# A helical minibinder against a histidine triad protein

A tyrosine in one of the target's loops meets five residues of the starting binder, drawn from two helices. The target is a histidine triad (HIT) family protein from Actinomycetes, and the binder is a 78-residue minibinder.

Target sequence: MDEECAFCGIVAGRLVSSPVYEDDLVVAFMDLYPVTPGHVLVVPRAHVAGLGDLDDALGARLWSAARRIGTALRGGAVRCEGVNLFLADGEAAGQEIFHVHLHVFPRFAGDPFSLHALWEEADREVLHGQAARLRALLPGS

Starting binder: MLEELKRKEKEFNELIAFARKHGLLSEEEMESHRRRFNAMAKDVKEGKDAALAMLMVREKVRALRRHLERRYKAKLAQ

Computed backbone of the complex, before any changes:
Amino acid sequence: MDEECAFCGIVAGRLVSSPVYEDDLVVAFMDLYPVTPGHVLVVPRAHVAGLGDLDDALGARLWSAARRIGTALRGGAVRCEGVNLFLADGEAAGQEIFHVHLHVFPRFAGDPFSLHALWEEADREVLHGQAARLRALLPGS
Amino acid sequence: MLEELKRKEKEFNELIAFARKHGLLSEEEMESHRRRFNAMAKDVKEGKDAALAMLMVREKVRALRRHLERRYKAKLAQ
Repeated sequence: MDEECAFCGIVAGRLVSSPVYEDDLVVAFMDLYPVTPGHVLVVPRAHVAGLGDLDDALGARLWSAARRIGTALRGGAVRCEGVNLFLADGEAAGQEIFHVHLHVFPRFAGDPFSLHALWEEADREVLHGQAARLRALLPGS
Repeated sequence: MLEELKRKEKEFNELIAFARKHGLLSEEEMESHRRRFNAMAKDVKEGKDAALAMLMVREKVRALRRHLERRYKAKLAQ
């Protein structure tokens, strides 16, 4: 438990939050600085910094909670025409709080969120090579 | 808390100036960092969720410093 971690403080009940869901492994609460109204964060109770520190059980629980919340957001609590799930792992992806958090937020026509990338077609032979190297690194390979 | 916020505001401004001087962030990236920092700082000043907001200020400044240091080192290696 990290005393300087905002999410640890919320999990421990030391900081105010707007809770949405909790169980023995995960907690979900409203993001104070949302992308869109209704933005929820799903976090492990344990202070784990990134994907490499998540075991399969904890990862599955985070996903299950996020899926239920995403489905519920489409049910009318807020304007919601679609849902994004987003997780930044590492500084290069924009992670600023090193306690895993899975974002779940509503999308709608004209909302303030956008993805920006080049979207260029990749070379098929490059893709084959990359896929082969990744298969070799996956557990049980 | 307000004295710590003043120190973090100064540190944040120095980091943005460093990023601009060395071309480490786009204008869009700097604006995004500024918006988020200002929202958190406003909450600290107004006492709304101030303890949480202050922790997020600390985390934001630390993350930005580390991010810029890595980008700067990478730029020097080229």

That tyrosine is Tyr33, surrounded by binder Arg36, Ala39, Met40 and Asp43 from helix 2 and Met56 from helix 3. Helix 3 also crosses the target's nonpolar Ala6, Ile10 and Ile97 and reaches its acidic Glu96 and Glu91. All structures and binding effects here are computed, and only experiments could confirm them. Each variant is built on the incumbent, the best design so far, and its mutations carry forward only if it takes that place.

## Around target Tyr33

M40L changes a helix 2 methionine that rests against target Tyr33. Swapping in leucine is predicted to leave a far weaker binder, with no reliable placement on the target. A shorter, branched side chain may fit the ring less well than flexible methionine.

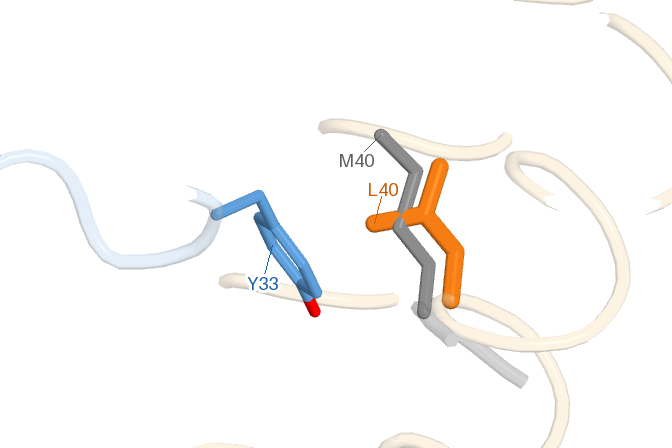
M40L beside target Tyr33, with the old side chain gray, the new one orange and target residues blue. These views use one predicted model apiece and draw its polar contacts as dashes; the text goes by what most predictions agree on, which may be fewer bonds.

M56Y replaces the helix 3 methionine that also touches target Tyr33. All told, this variant is expected to bind more strongly, and it becomes the incumbent. Tyr56 keeps that contact and adds target Ala6, Phe7 and Ile97. Its broad ring probably fills space between these separate stretches of the target chain.

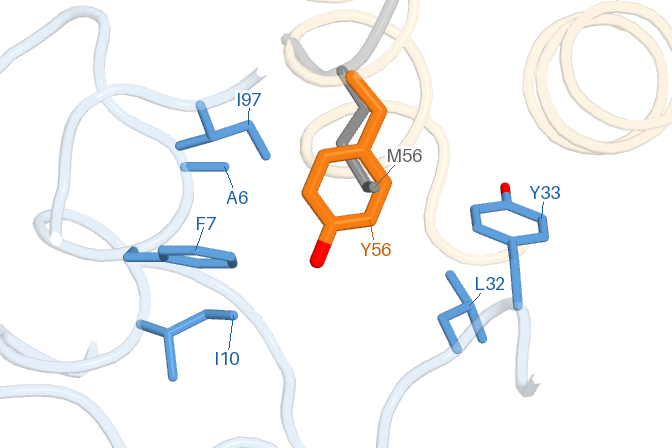
M56Y among target Ala6, Phe7, Ile10, Leu32, Tyr33 and Ile97.

R36M+D49N+E59F alters binder Arg36, which hydrogen-bonds to the backbone of target Tyr33, loop residue Asp49, which touches target Leu32, and Glu59, which lies on target Ile97. Modelled with the target, the variant seems a much weaker binder. No dependable complex emerges, so the three effects cannot be separated.

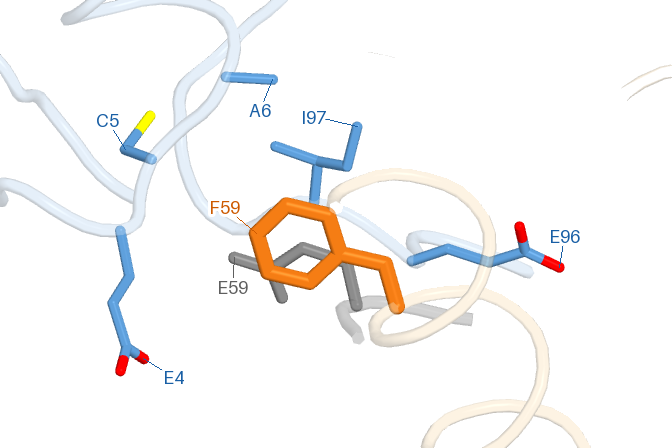
E59F with target Glu4, Cys5, Ala6, Glu96 and Ile97.

## Helix 3 and the target's glutamates

In L55F+K60L, the original leucine touches target Glu4 and Ala6, and the lysine forms a salt bridge with target Glu96. Applied to the incumbent, the pair is predicted to harm binding. Phe55 adds target Leu15, but Leu60 has no lasting contact and binder Leu52 leaves target Ala6. Losing the lysine's charge may contribute, although binder Arg36 and Arg66 now pair with target Glu96 and Glu91, respectively.

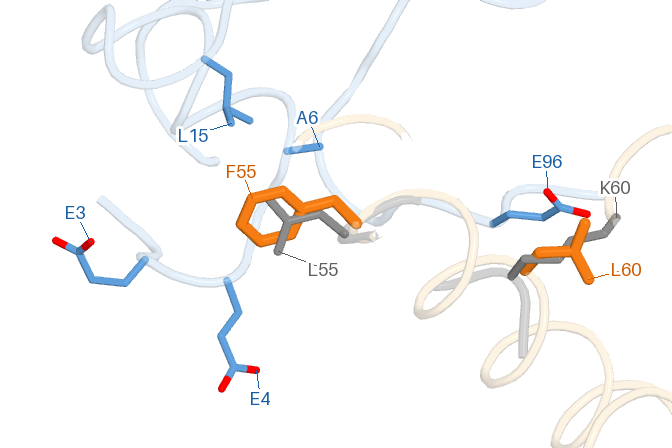
L55F+K60L with target Glu3, Glu4, Ala6, Leu15 and Glu96.

D49N+A63Q changes the aspartate on target Leu32 and the alanine on target Glu96. The variant is computed to associate less readily than the incumbent. Both contacts survive, while binder Arg36 trades its backbone hydrogen bond for a salt bridge with target Glu96. These shifts do not clearly explain the decline.

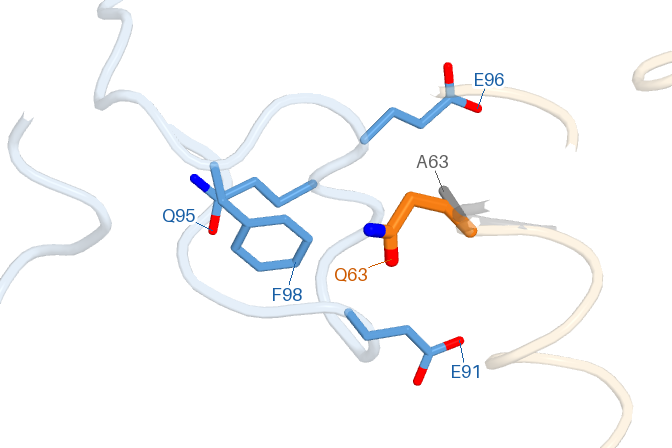
A63Q with target Glu91, Gln95, Glu96 and Phe98.

R70A removes an arginine late in helix 3 that forms a salt bridge with target Glu91. Swapping in alanine is expected to leave an equally good binder, so the incumbent stays. Ala70 makes no persistent contact, but binder Arg66 takes over the bridge, which probably compensates.

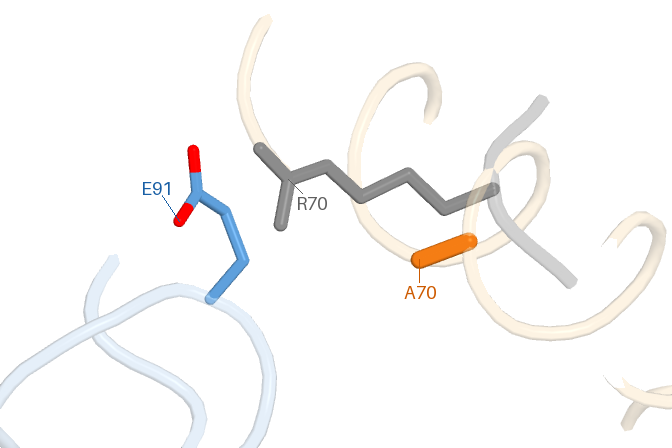
R70A beside target Glu91.

E59M replaces the binder glutamate lying against target Ile97. All told, the variant is predicted to bind more weakly. Met59 keeps that contact and adds target Cys5, while packing is lost between binder Asp43, Tyr56 and Lys60 and target Tyr33, Phe7 and Glu96, respectively. Methionine may sit awkwardly here, though the contacts alone do not settle why.

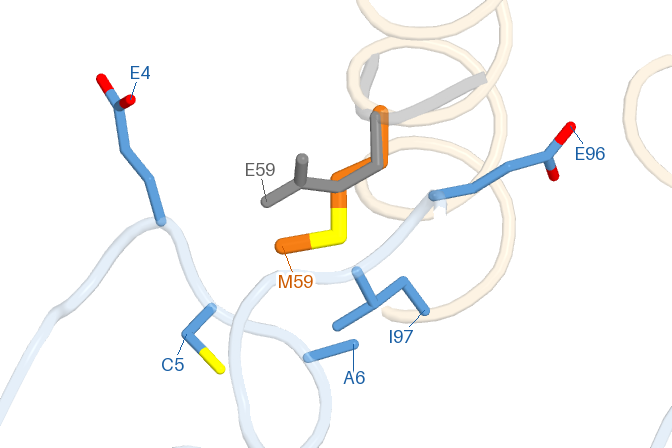
E59M with target Glu4, Cys5, Ala6, Glu96 and Ile97.

## The binder loop and its flanking helices

R36M+D49R replaces the arginine bonded to the backbone of target Tyr33 and reverses the charge beside target Leu32. Modelled with the target, this variant appears far weaker and finds no convincing position. It shares R36M with an earlier setback, but both variants also alter binder Asp49, leaving the cause open.

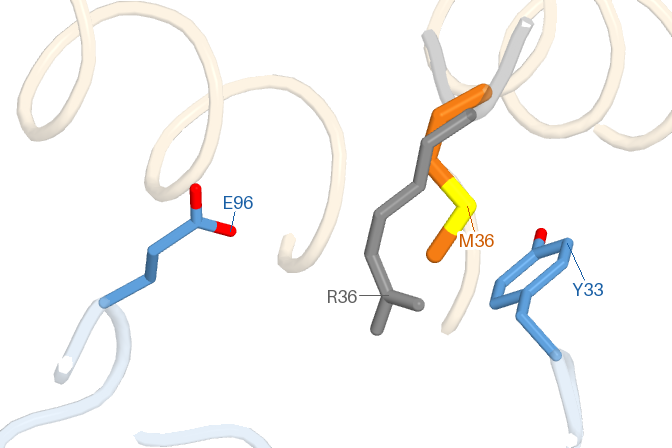
R36M with target Tyr33 and Glu96.

D49S+A51V shortens the loop residue on target Leu32 and enlarges a helix 3 alanine that only grazes target Leu15. Together, the mutations are predicted to be highly detrimental, and the bound arrangement becomes uncertain. Aspartate often stabilizes the start of a helix and valine suits helices poorly, so either change could disturb this corner.

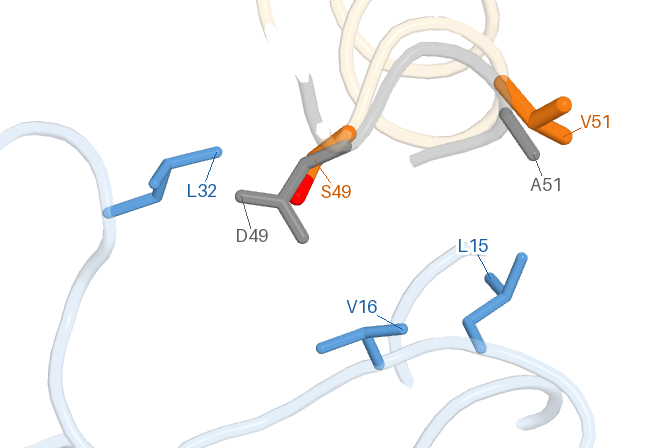
D49S+A51V with target Leu15, Val16 and Leu32.

R7E+H33N+A63G spans all three binder helices: Arg7 has no regular target partner, His33 brushes target Glu96, and Ala63 sits against that same glutamate. The variant is expected to associate less readily than the incumbent. Binder Glu7 and Asn33 hold no contact, Gly63 scarcely reaches the glutamate, and Lys60 stops packing against it. Glycine may cost both surface and helix stability, but its effect is not isolated.

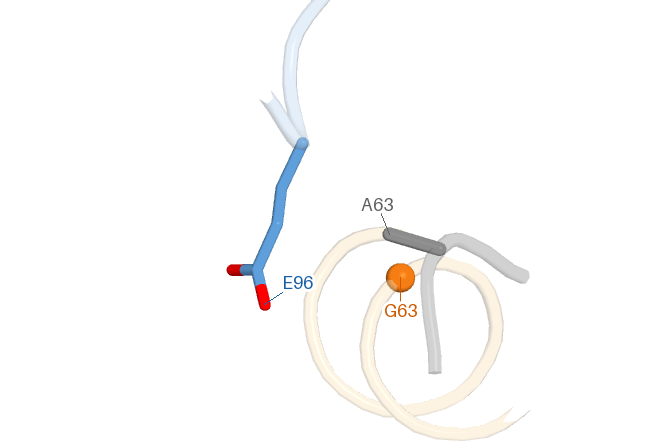
A63G beside target Glu96.

L52N+Y56V+K60E changes three helix 3 residues: the leucine on target Ala6 and Ile10, the tyrosine spanning target Ala6, Phe7, Tyr33 and Ile97, and the lysine paired with target Glu96. Swapping in all three is predicted to leave a much weaker binder, with no trustworthy docking. Lost nonpolar bulk and repulsion between glutamates are both plausible causes.

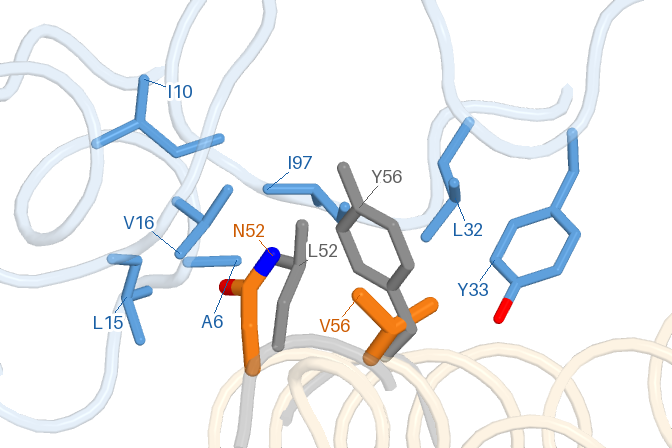
Y56V+L52N, laid onto the earlier design's pose, with target Ala6, Ile10, Leu15, Val16, Leu32, Tyr33 and Ile97.

## Facing target Tyr33, Ile97 and Leu15

D43N+E59I removes two binder charges, the aspartate hydrogen-bonded to target Tyr33 and the glutamate on target Ile97. All told, the variant is computed to bind more strongly and becomes the incumbent. Asn43 retains the hydrogen bond, Ile59 touches target Glu96 and Ile97, and binder Arg66 pairs with target Glu91. Some contacts lapse, including binder Arg36's backbone hydrogen bond and Tyr56's contact with target Phe7. Less negative charge may suit this acidic site, but E59M also removed a charge, so isoleucine's shape or Asn43 probably matters.

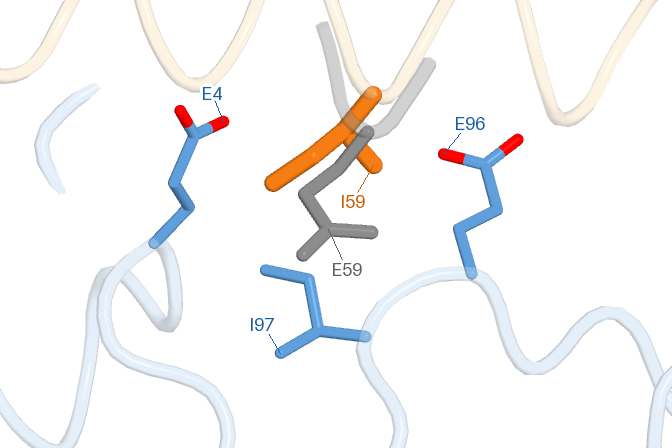
E59I with target Glu4, Glu96 and Ile97.

R36K+A51E+H67A changes binder Arg36, now only skimming target Tyr33, Ala51, just within reach of target Leu15, and His67, which lacks a stable partner. Modelled in complex, the variant seems a stronger binder, and all three mutations carry forward. Lys36 now lies against the tyrosine and Glu51 against the leucine. The carbon stems of these charged side chains may supply useful packing, though no single mutation can be credited.

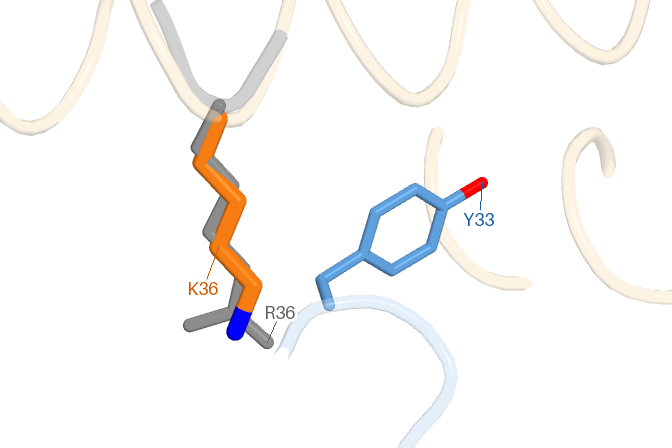
R36K beside target Tyr33.

A39V enlarges the helix 2 alanine that touches target Tyr33. Applied to this binder, it is predicted to be very damaging. Val39 still meets the tyrosine, but binder Asn43 loses its hydrogen bond, Asp49 leaves target Leu32, and Leu52 leaves target Ile10. The extra bulk probably wedges the surfaces apart.

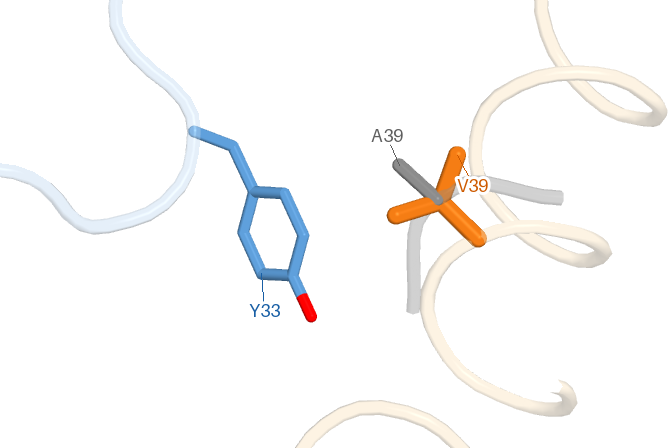
A39V beside target Tyr33.

M40L+E51I alters the methionine on target Tyr33 and the glutamate on target Leu15. The variant is expected to associate far less readily than the incumbent. Both replacements keep their partners, and contacts appear with target Glu4 and Val16, but binder Ala39, Asp49 and Leu52 lose target Tyr33, Leu32 and Ile10, respectively. The binder seems to shift, and M40L is a likely contributor given its result alone.

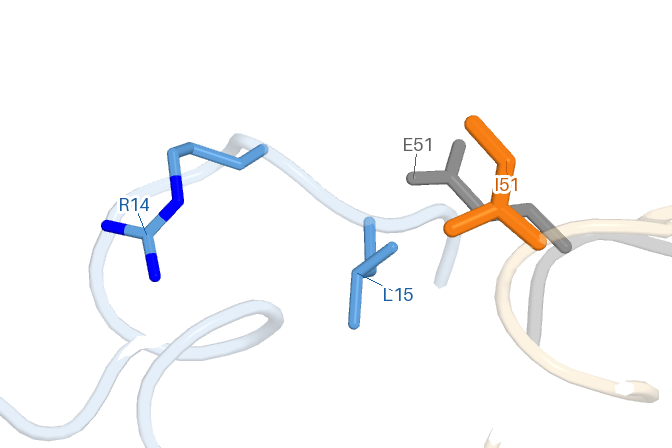
E51I with target Arg14 and Leu15.

E51H changes only the binder glutamate resting on target Leu15. Swapping in histidine is predicted to leave a weaker binder. His51 hardly reaches the leucine, although binder Asp49 gains target Val16. The rigid ring may follow this surface less well than glutamate's flexible stem.

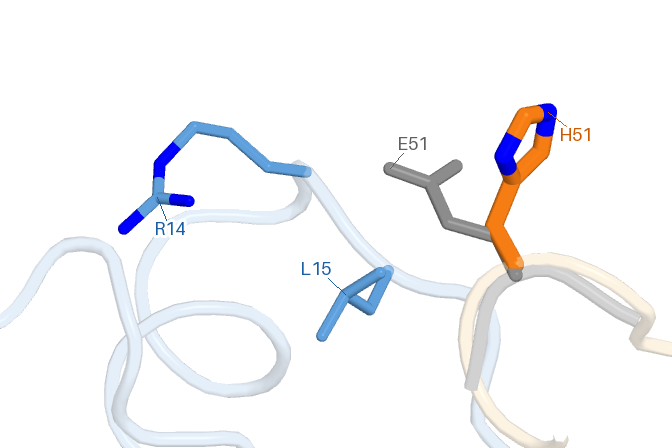
E51H with target Arg14 and Leu15.

## Helix 3 and the edges of the site

A53L+R70H changes an alanine in faint contact with target Tyr33 and the arginine that now holds target Glu91 by both side chain and backbone. All told, the variant is computed to bind far more weakly, without a well-defined complex. Since R70A was tolerated earlier, crowding by Leu53 is a reasonable suspect, but histidine's part is unresolved.

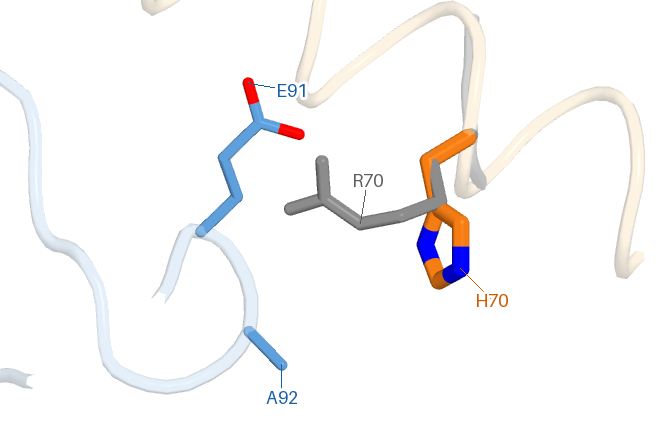
R70H, laid onto the earlier design's pose, with target Glu91 and Ala92.

R58M replaces a binder arginine that only brushes target Glu3. Modelled in complex, the variant seems no different as a binder, and the incumbent stays. Met58 makes no sustained contact, suggesting that this position contributes little.

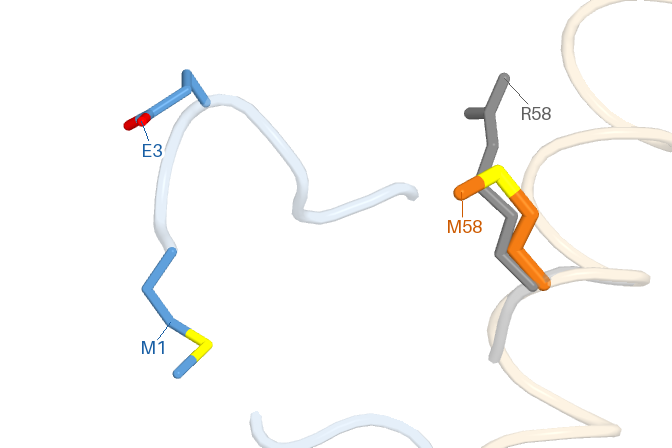
R58M with target Met1 and Glu3.

R62K changes the binder arginine that forms a salt bridge with target Glu3. The mutation is predicted to be neutral for binding and is not kept. Lys62 holds no consistent contact, so the bridge may be worth little, or a nearby positive charge may suffice.

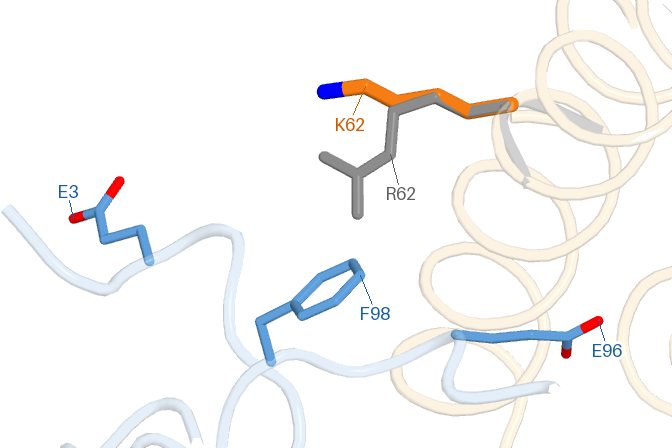
R62K with target Glu3, Glu96 and Phe98.

## The whole interface

The best design carries R36K+D43N+A51E+M56Y+E59I+H67A. It is predicted to bind far better than the starting design, and its interface is modelled with confidence.

Final binder: MLEELKRKEKEFNELIAFARKHGLLSEEEMESHRRKFNAMAKNVKEGKDAELAMLYVRIKVRALRRALERRYKAKLAQ

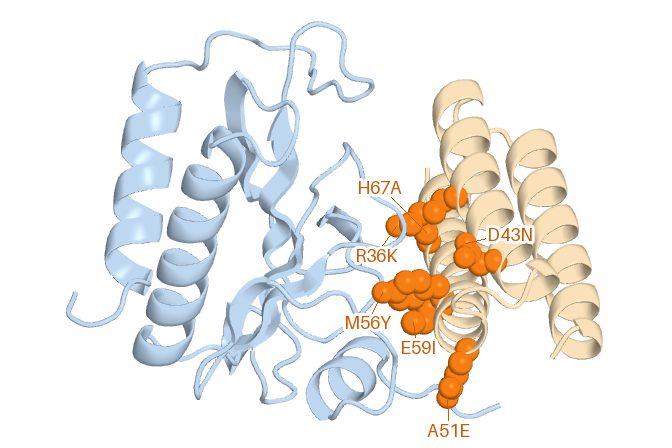
The final complex, with the target pale blue, the binder pale orange and side chains that differ from the start as orange spheres.

The predictions favor a close fit around target Tyr33, built from a small alanine at binder position 39, a flexible methionine at 40 and a hydrogen-bonding side chain at 43, with Lys36 alongside. At 56 they favor tyrosine, which also reaches target Ala6 and Ile97 and is the only gain traced to a single mutation. Binder Leu52, Leu55 and Ile59 cover the adjoining nonpolar surface, while Asp49 and Glu51 meet target Leu32 and Leu15.

Toward the target's glutamates, the favored design offers Lys60, a small Ala63 and several arginines, of which those at 58, 62 and 70 each tolerate a single replacement. The predictions argue against valine at 39, leucine at 40, histidine at 51 and methionine at 59. They also caution against replacing binder Asp49, Lys60 or Ala63, or enlarging Ala53, though that evidence comes only from combined mutations.